Biochemist: This site on S-adenosylmethionine decarboxylase from Flavobacteriaceae mixes greasy isoleucines and phenylalanines with charged glutamates and lysines. How does a nanobody cover the former without stranding the latter away from water?

The target is: MPDKIISKTIEAKIYSFNIWIEETEAVNLKTIFEGLLKKSAFNILKFSDYHFPIKGYTCFWLLAESHLAIHTFPDDKKSYVELSSCNKEKLDVFVNTLKNIEF

The starting nanobody is: QVQLQESGGGLVQAGGSLRLSCAAAGRTSSKPFFGWFRQAPGKEREFVGTMNIKLGEPYYADSVKGRFIISRDNAKNTVYLQMNSLKPEDTAVYYCAAYSLLSSSGSSSRYWGQGTQVTVSS

The predicted pose of the binder on its target:
């Protein structure tokens, strides 16, 4: 049994959106998804990326509200997109904007 | 389905200009992005730029930013790539693609044109 049964949990809420997509080209991904962040009024604090020596690309936007990350898997012709945010409204705008540009 | 046909390729001297066209037919409203990619001999296909045709928003690779301009003529259902200040490094087969980011792998509906050759002589 655990030695510590209970204490007050600090309520922090993180909302997330995750999707697999078919684009793996790094410049296309950075360009479009940074555009979506700006349209959703996320406050971008820093951008970092890395091209792995064998293959694959990872990029990350540090946001005031949390982060957006993209991981490419070129052999599988797909990429994983992960957005977290403590601001549900901005996340919802991001998801709706992505849907609107796709329909 | 979407059918794409590129045109406007050719031979041009460095510093010159060339305008490519991508004429689209079929259900073009089903794809939000019309983009340009290029492939030089012995190299992988690389992104040049794309346009979200619903919003009219163009996006460019850093290597072409400020030199290339993507535009659209809605009446002709055609997307253009205006290439200025051309360099020998721009020599490639240029492809137009109609696509979406949300398409599933394995059943992709990304559509490609046949390509048009651009050759930039020094």

Structural biologist: All the structures and binding effects we discuss are computed, not measured. Numbering is sequential along each chain, with no antibody scheme. Each mutant is built from and compared with the reference, the best design so far.

Biochemist: What about binder Tyr59 to Asp in CDR2, with Ser104 to Gly in CDR3?

Structural biologist: Predicted affinity falls. Tyr59 lies against target Ile32, and the Ser104 backbone hydrogen-bonds to target Glu22. Aspartate probably covers isoleucine poorly, but the mutant has no reliable pose to confirm that.

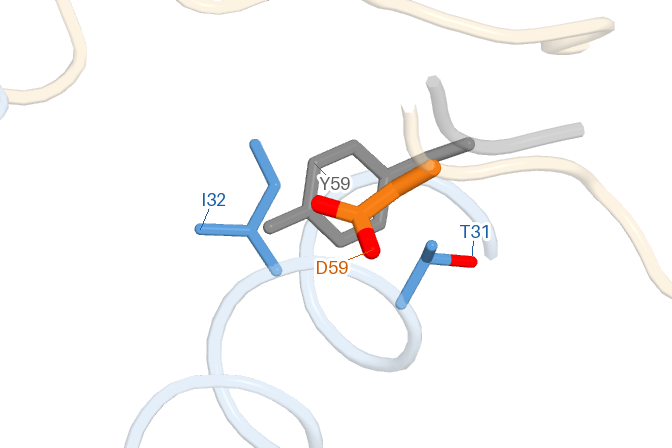
Tyr59 to Asp near target Thr31 and Ile32, with the old side chain gray, the new orange and the target blue. Only one of the repeated predictions is pictured each time, with dashes for its possible hydrogen bonds; the text goes by what most predictions agree on, which may be fewer bonds.

Biochemist: Leu101 to Phe and Ser109 to Asn, both in CDR3?

Structural biologist: Predicted affinity rises sharply, making this the reference. Phe101 keeps leucine's backbone hydrogen bonds to target Glu22 and Glu102, and newly reaches target Ile21, Asn28 and Phe33, suggesting that the ring fills a mostly hydrophobic pocket. Asn109 bonds to the Glu22 backbone, where serine has no steady partner. Either change could contribute.

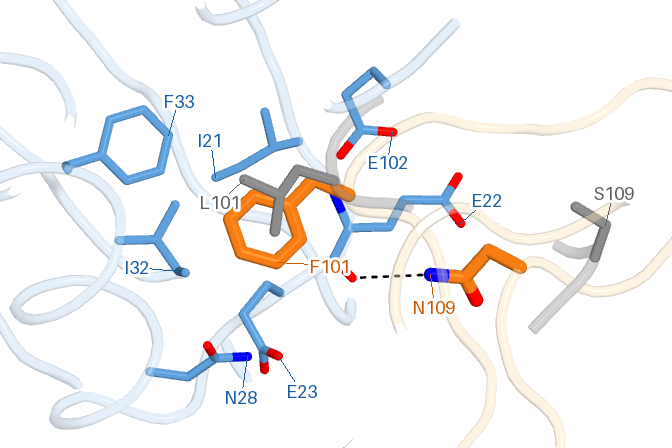
Leu101 to Phe and Ser109 to Asn among target Ile21, Glu22, Ile32 and Phe33.

Biochemist: Ser100 to Thr and Arg110 to Gly, in the same loop?

Structural biologist: The pair is predicted to be very harmful. Ser100 hydrogen-bonds to target Glu102, while Arg110 forms a salt bridge with target Glu23 and bonds to the Glu22 backbone. Glycine can do neither of arginine's jobs, and the mutant cannot be placed confidently.

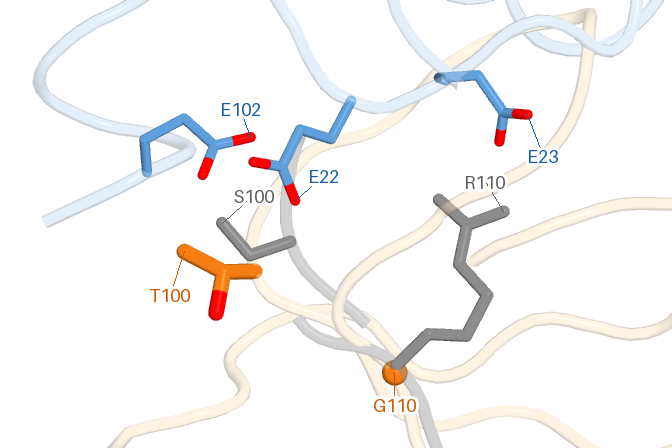
Ser100 to Thr and Arg110 to Gly, overlaid on the reference pose by target Glu22, Glu23 and Glu102.

Biochemist: And Arg110 to Ile alone?

Structural biologist: Predicted affinity falls steeply, and the pose becomes uncertain. This isolates the arginine, whose charge and reach apparently suit those target glutamates.

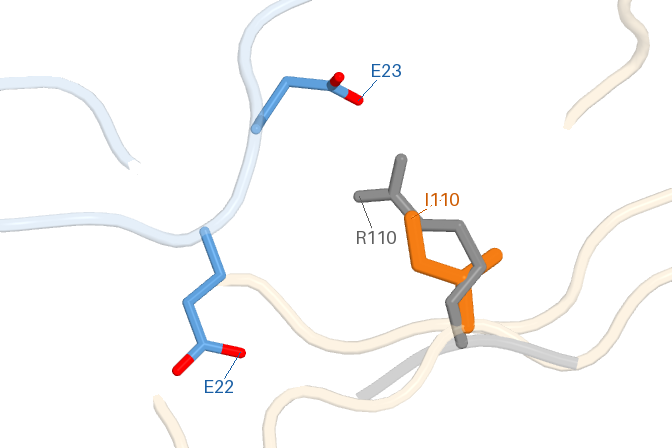
Arg110 to Ile, overlaid on the reference pose by target Glu22 and Glu23.

Biochemist: Lys54 to Leu in CDR2, with Arg110 to Phe?

Structural biologist: A large predicted loss, with no dependable pose. Lys54 donates hydrogen bonds to the backbone of target Asn100 and Phe103, which leucine cannot do, though removing Arg110 may be explanation enough.

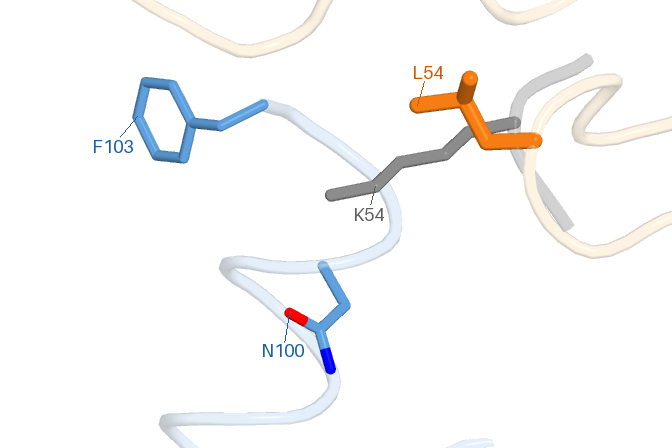
Lys54 to Leu, overlaid on the reference pose by target Asn100 and Phe103.

Biochemist: Leu55 to Phe in CDR2, with Asn109 to Arg?

Structural biologist: Predicted affinity drops a long way. Phe55 rests on target Ile101, which leucine only grazes, but Arg109 loses asparagine's hold on target Glu22. That loss may outweigh the added packing.

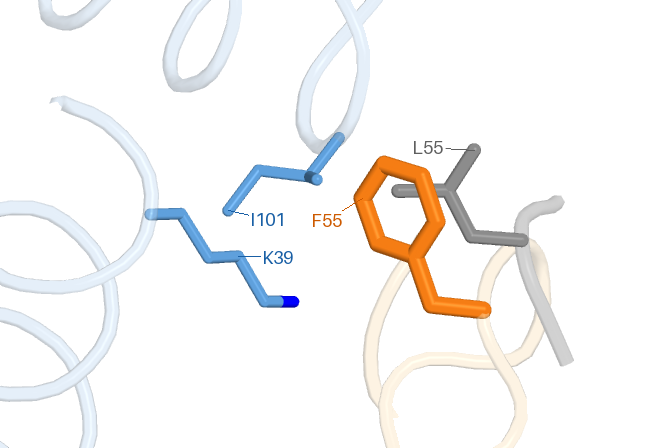
Leu55 to Phe near target Lys39 and Ile101.

Biochemist: Asn52 to Asp in CDR2, with Tyr99 to Ala in CDR3?

Structural biologist: These are predicted to be very harmful, leaving the pose unresolved. Asn52 bonds to the backbone of target Ile101, and Tyr99 to target Asn28. Neither new side chain can donate a hydrogen bond, which may be why.

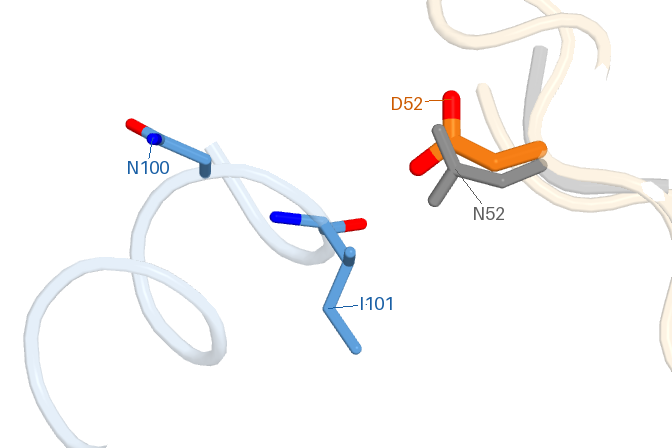
Asn52 to Asp, overlaid on the reference pose by target Asn100 and Ile101.

Biochemist: Pro32 to Ala in CDR1?

Structural biologist: It is predicted to be helpful and is carried forward. Proline touches target Glu102, while alanine touches Ile101 too. Binder Phe33 regains contact with target Ile32, although Ser100 loses its bond to Glu102. Perhaps the loop settles better without proline's constraint.

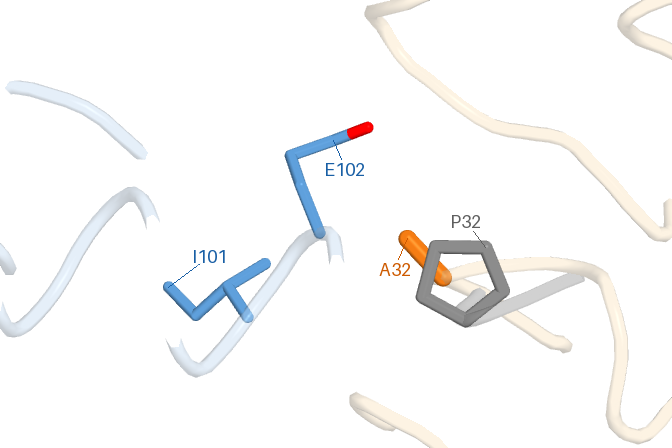
Pro32 to Ala beside target Ile101 and Glu102.

Biochemist: Leu55 to Gln and Glu57 to Asp, in CDR2?

Structural biologist: Predicted affinity falls. Asp57 keeps the salt bridge to target Lys39, and Gln55, like leucine, only brushes target Ile101. The contacts don't explain the decline.

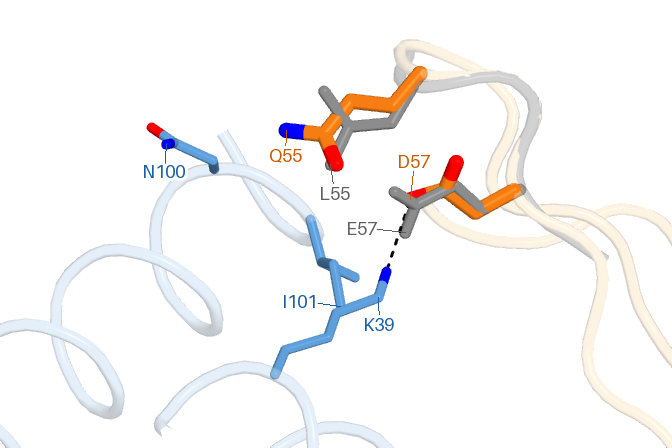
Leu55 to Gln and Glu57 to Asp near target Lys39, Asn100 and Ile101.

Biochemist: Leu102 to Ile and Ser103 to Arg, in CDR3?

Structural biologist: Predicted affinity rises, and both join the reference. Ile102 stays against target Ile19 and Phe103 but leaves Ile21. Arg103 replaces serine's hydrogen bond to target Glu22 with a salt bridge and packing. Charge pairing is a plausible cause, but it isn't isolated.

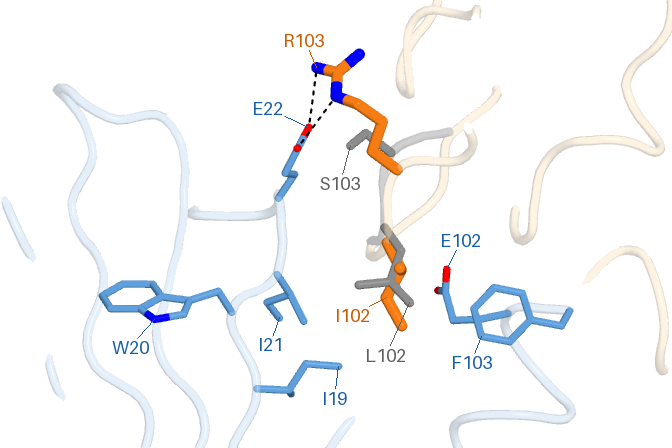
Leu102 to Ile and Ser103 to Arg near target Ile19, Ile21, Glu22 and Phe103.

Biochemist: Ser100 to Asp with Phe101 to Ile?

Structural biologist: Predicted affinity plunges, and no clear pose emerges. Isoleucine probably underfills the ring's pocket, while aspartate would bring negative charge where serine skims target Glu22 and Glu102.

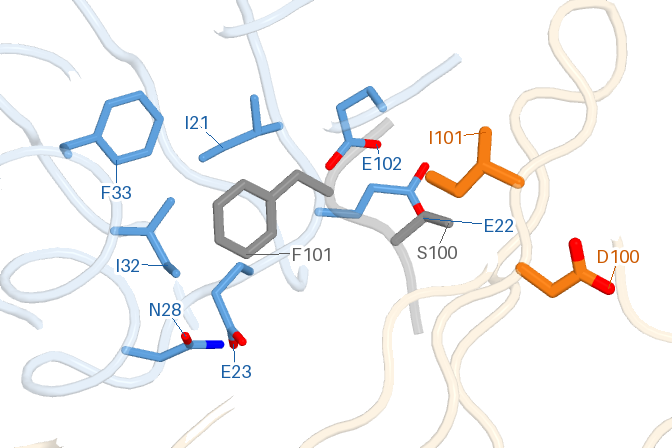
Ser100 to Asp and Phe101 to Ile, overlaid on the reference pose by target Glu22, Ile32 and Glu102.

Biochemist: The binder's Phe33 to Gln in CDR1, with Phe101 to Val?

Structural biologist: Predicted to be very harmful, with an uncertain pose. Both rings contact target Ile32 in the reference, so the mutant probably loses much of its hydrophobic cover.

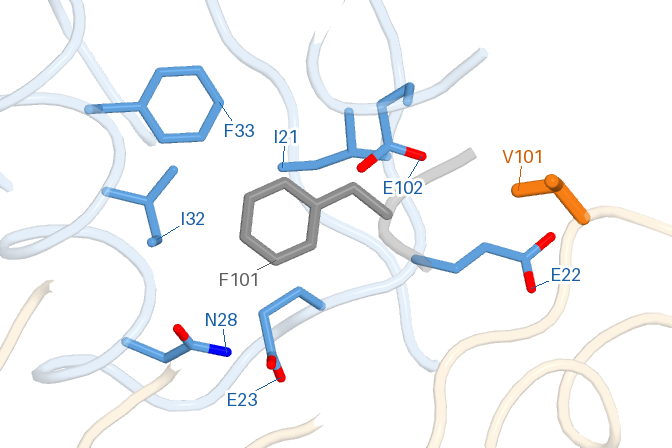
Phe101 to Val, overlaid on the reference pose by target Ile21, Ile32 and Phe33.

Biochemist: Binder Phe33 to Ile by itself?

Structural biologist: Predicted affinity falls sharply, and the placement is unreliable. The ring spans target Ile32 and Ile101, and a smaller, branched hydrophobe apparently cannot stand in for it.

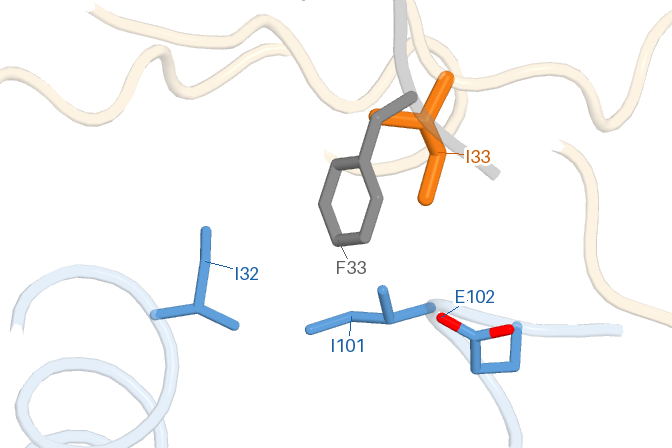
Phe33 to Ile, overlaid on the reference pose by target Ile32, Ile101 and Glu102.

Biochemist: Asn52 to Ala, with Asn109 back to Ser?

Structural biologist: The pair is predicted to be helpful and becomes the reference. Ala52 gives up the bond to the target Ile101 backbone, but binder Ala32 and Leu55 now pack against that residue, and Lys54 against target Phe103. Ser109 bonds to target Glu22, though no longer to its backbone. Smaller side chains may let their neighbours approach.

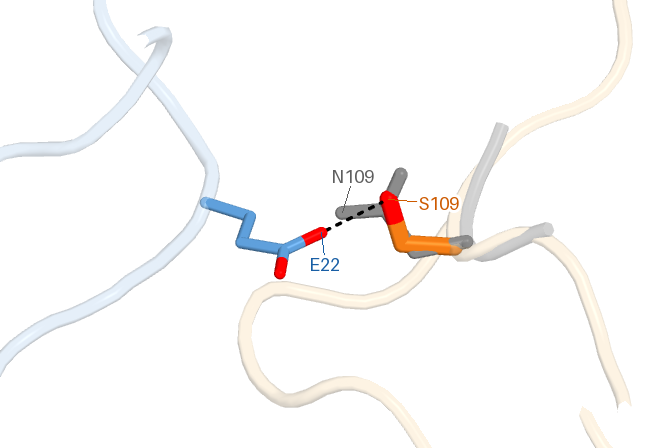
Asn109 to Ser beside target Glu22.

Biochemist: Phe101 to Tyr?

Structural biologist: Predicted affinity falls greatly, with no trustworthy pose. Only a hydroxyl is added, but it probably lacks room or a partner among target Ile21, Ile32 and Phe33.

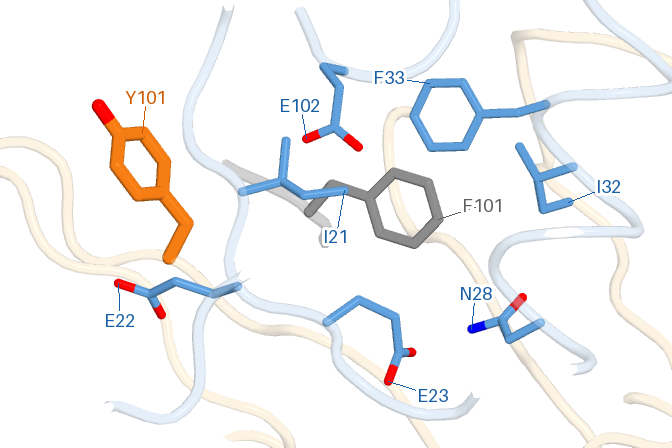
Phe101 to Tyr, overlaid on the reference pose by target Ile21, Ile32 and Phe33.

Biochemist: Tyr99 to Phe with Ser100 to Thr?

Structural biologist: That is predicted to be very harmful, and the pose is in doubt. Phenylalanine lacks the hydroxyl for bonding to target Asn28, though threonine's extra methyl could also crowd the loop.

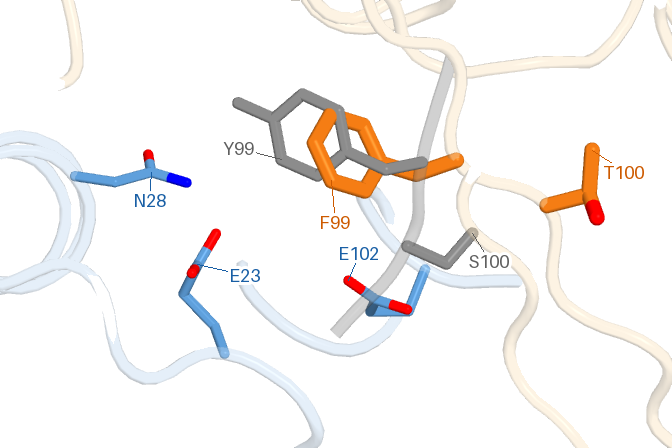
Tyr99 to Phe and Ser100 to Thr, overlaid on the reference pose by target Glu23, Asn28 and Glu102.

Biochemist: Ile102 to Arg with Arg110 to Thr?

Structural biologist: Predicted affinity falls heavily, without a settled pose. Threonine cannot replace the salt bridge to target Glu23, and Arg102 would put charge against hydrophobic target Ile19 and Phe103. Both may hurt.

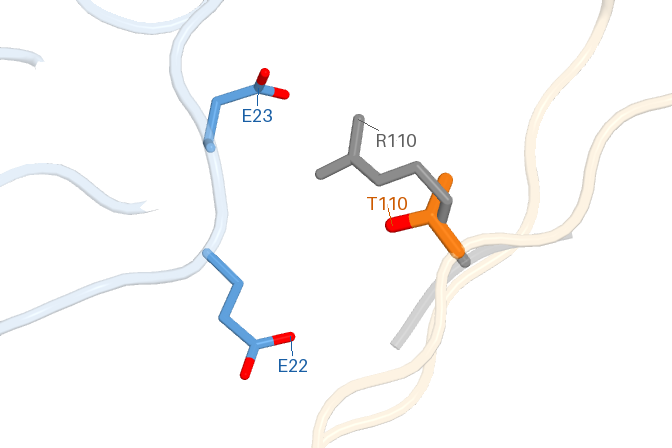
Arg110 to Thr, overlaid on the reference pose by target Glu22 and Glu23.

Biochemist: Which design comes out best?

Structural biologist: The one carrying Pro32 to Ala, Asn52 to Ala, Leu101 to Phe, Leu102 to Ile and Ser103 to Arg. Its interface is confidently modelled, and its predicted affinity is far above the start's.

Its sequence is: QVQLQESGGGLVQAGGSLRLSCAAAGRTSSKAFFGWFRQAPGKEREFVGTMAIKLGEPYYADSVKGRFIISRDNAKNTVYLQMNSLKPEDTAVYYCAAYSFIRSSGSSSRYWGQGTQVTVSS

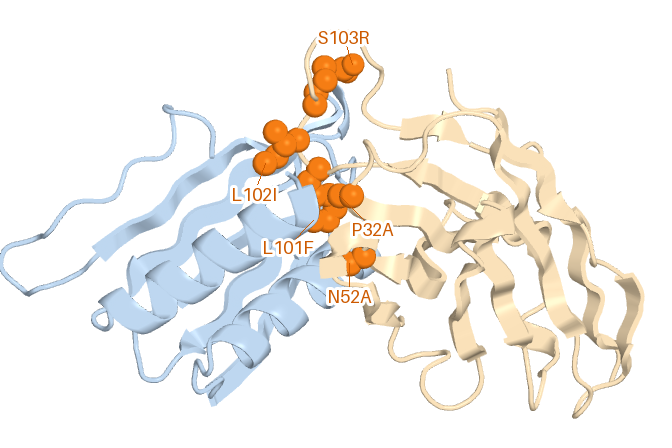
The final complex, with the target pale blue, the binder pale orange and side chains that differ from the start as orange spheres.

Biochemist: So what does this target want?

Structural biologist: The predictions favor aromatic rings on the hydrophobic surface: binder Phe101 among target Ile21, Ile32 and Phe33, and binder Phe33 across target Ile32 and Ile101, with aliphatic Ile102 covering target Ile19. Around these they favor matched polar groups, most clearly Arg110 with target Glu23. The best design also pairs Arg103 and Ser109 with target Glu22, Tyr99 with target Asn28, and Glu57 with target Lys39, and keeps binder positions 32 and 52 small.

They argue against replacing Arg110, shrinking either phenylalanine or adding a hydroxyl at position 101. Aspartate at binder positions 52, 59 and 100 also looks unfavorable, though each appears only alongside another change.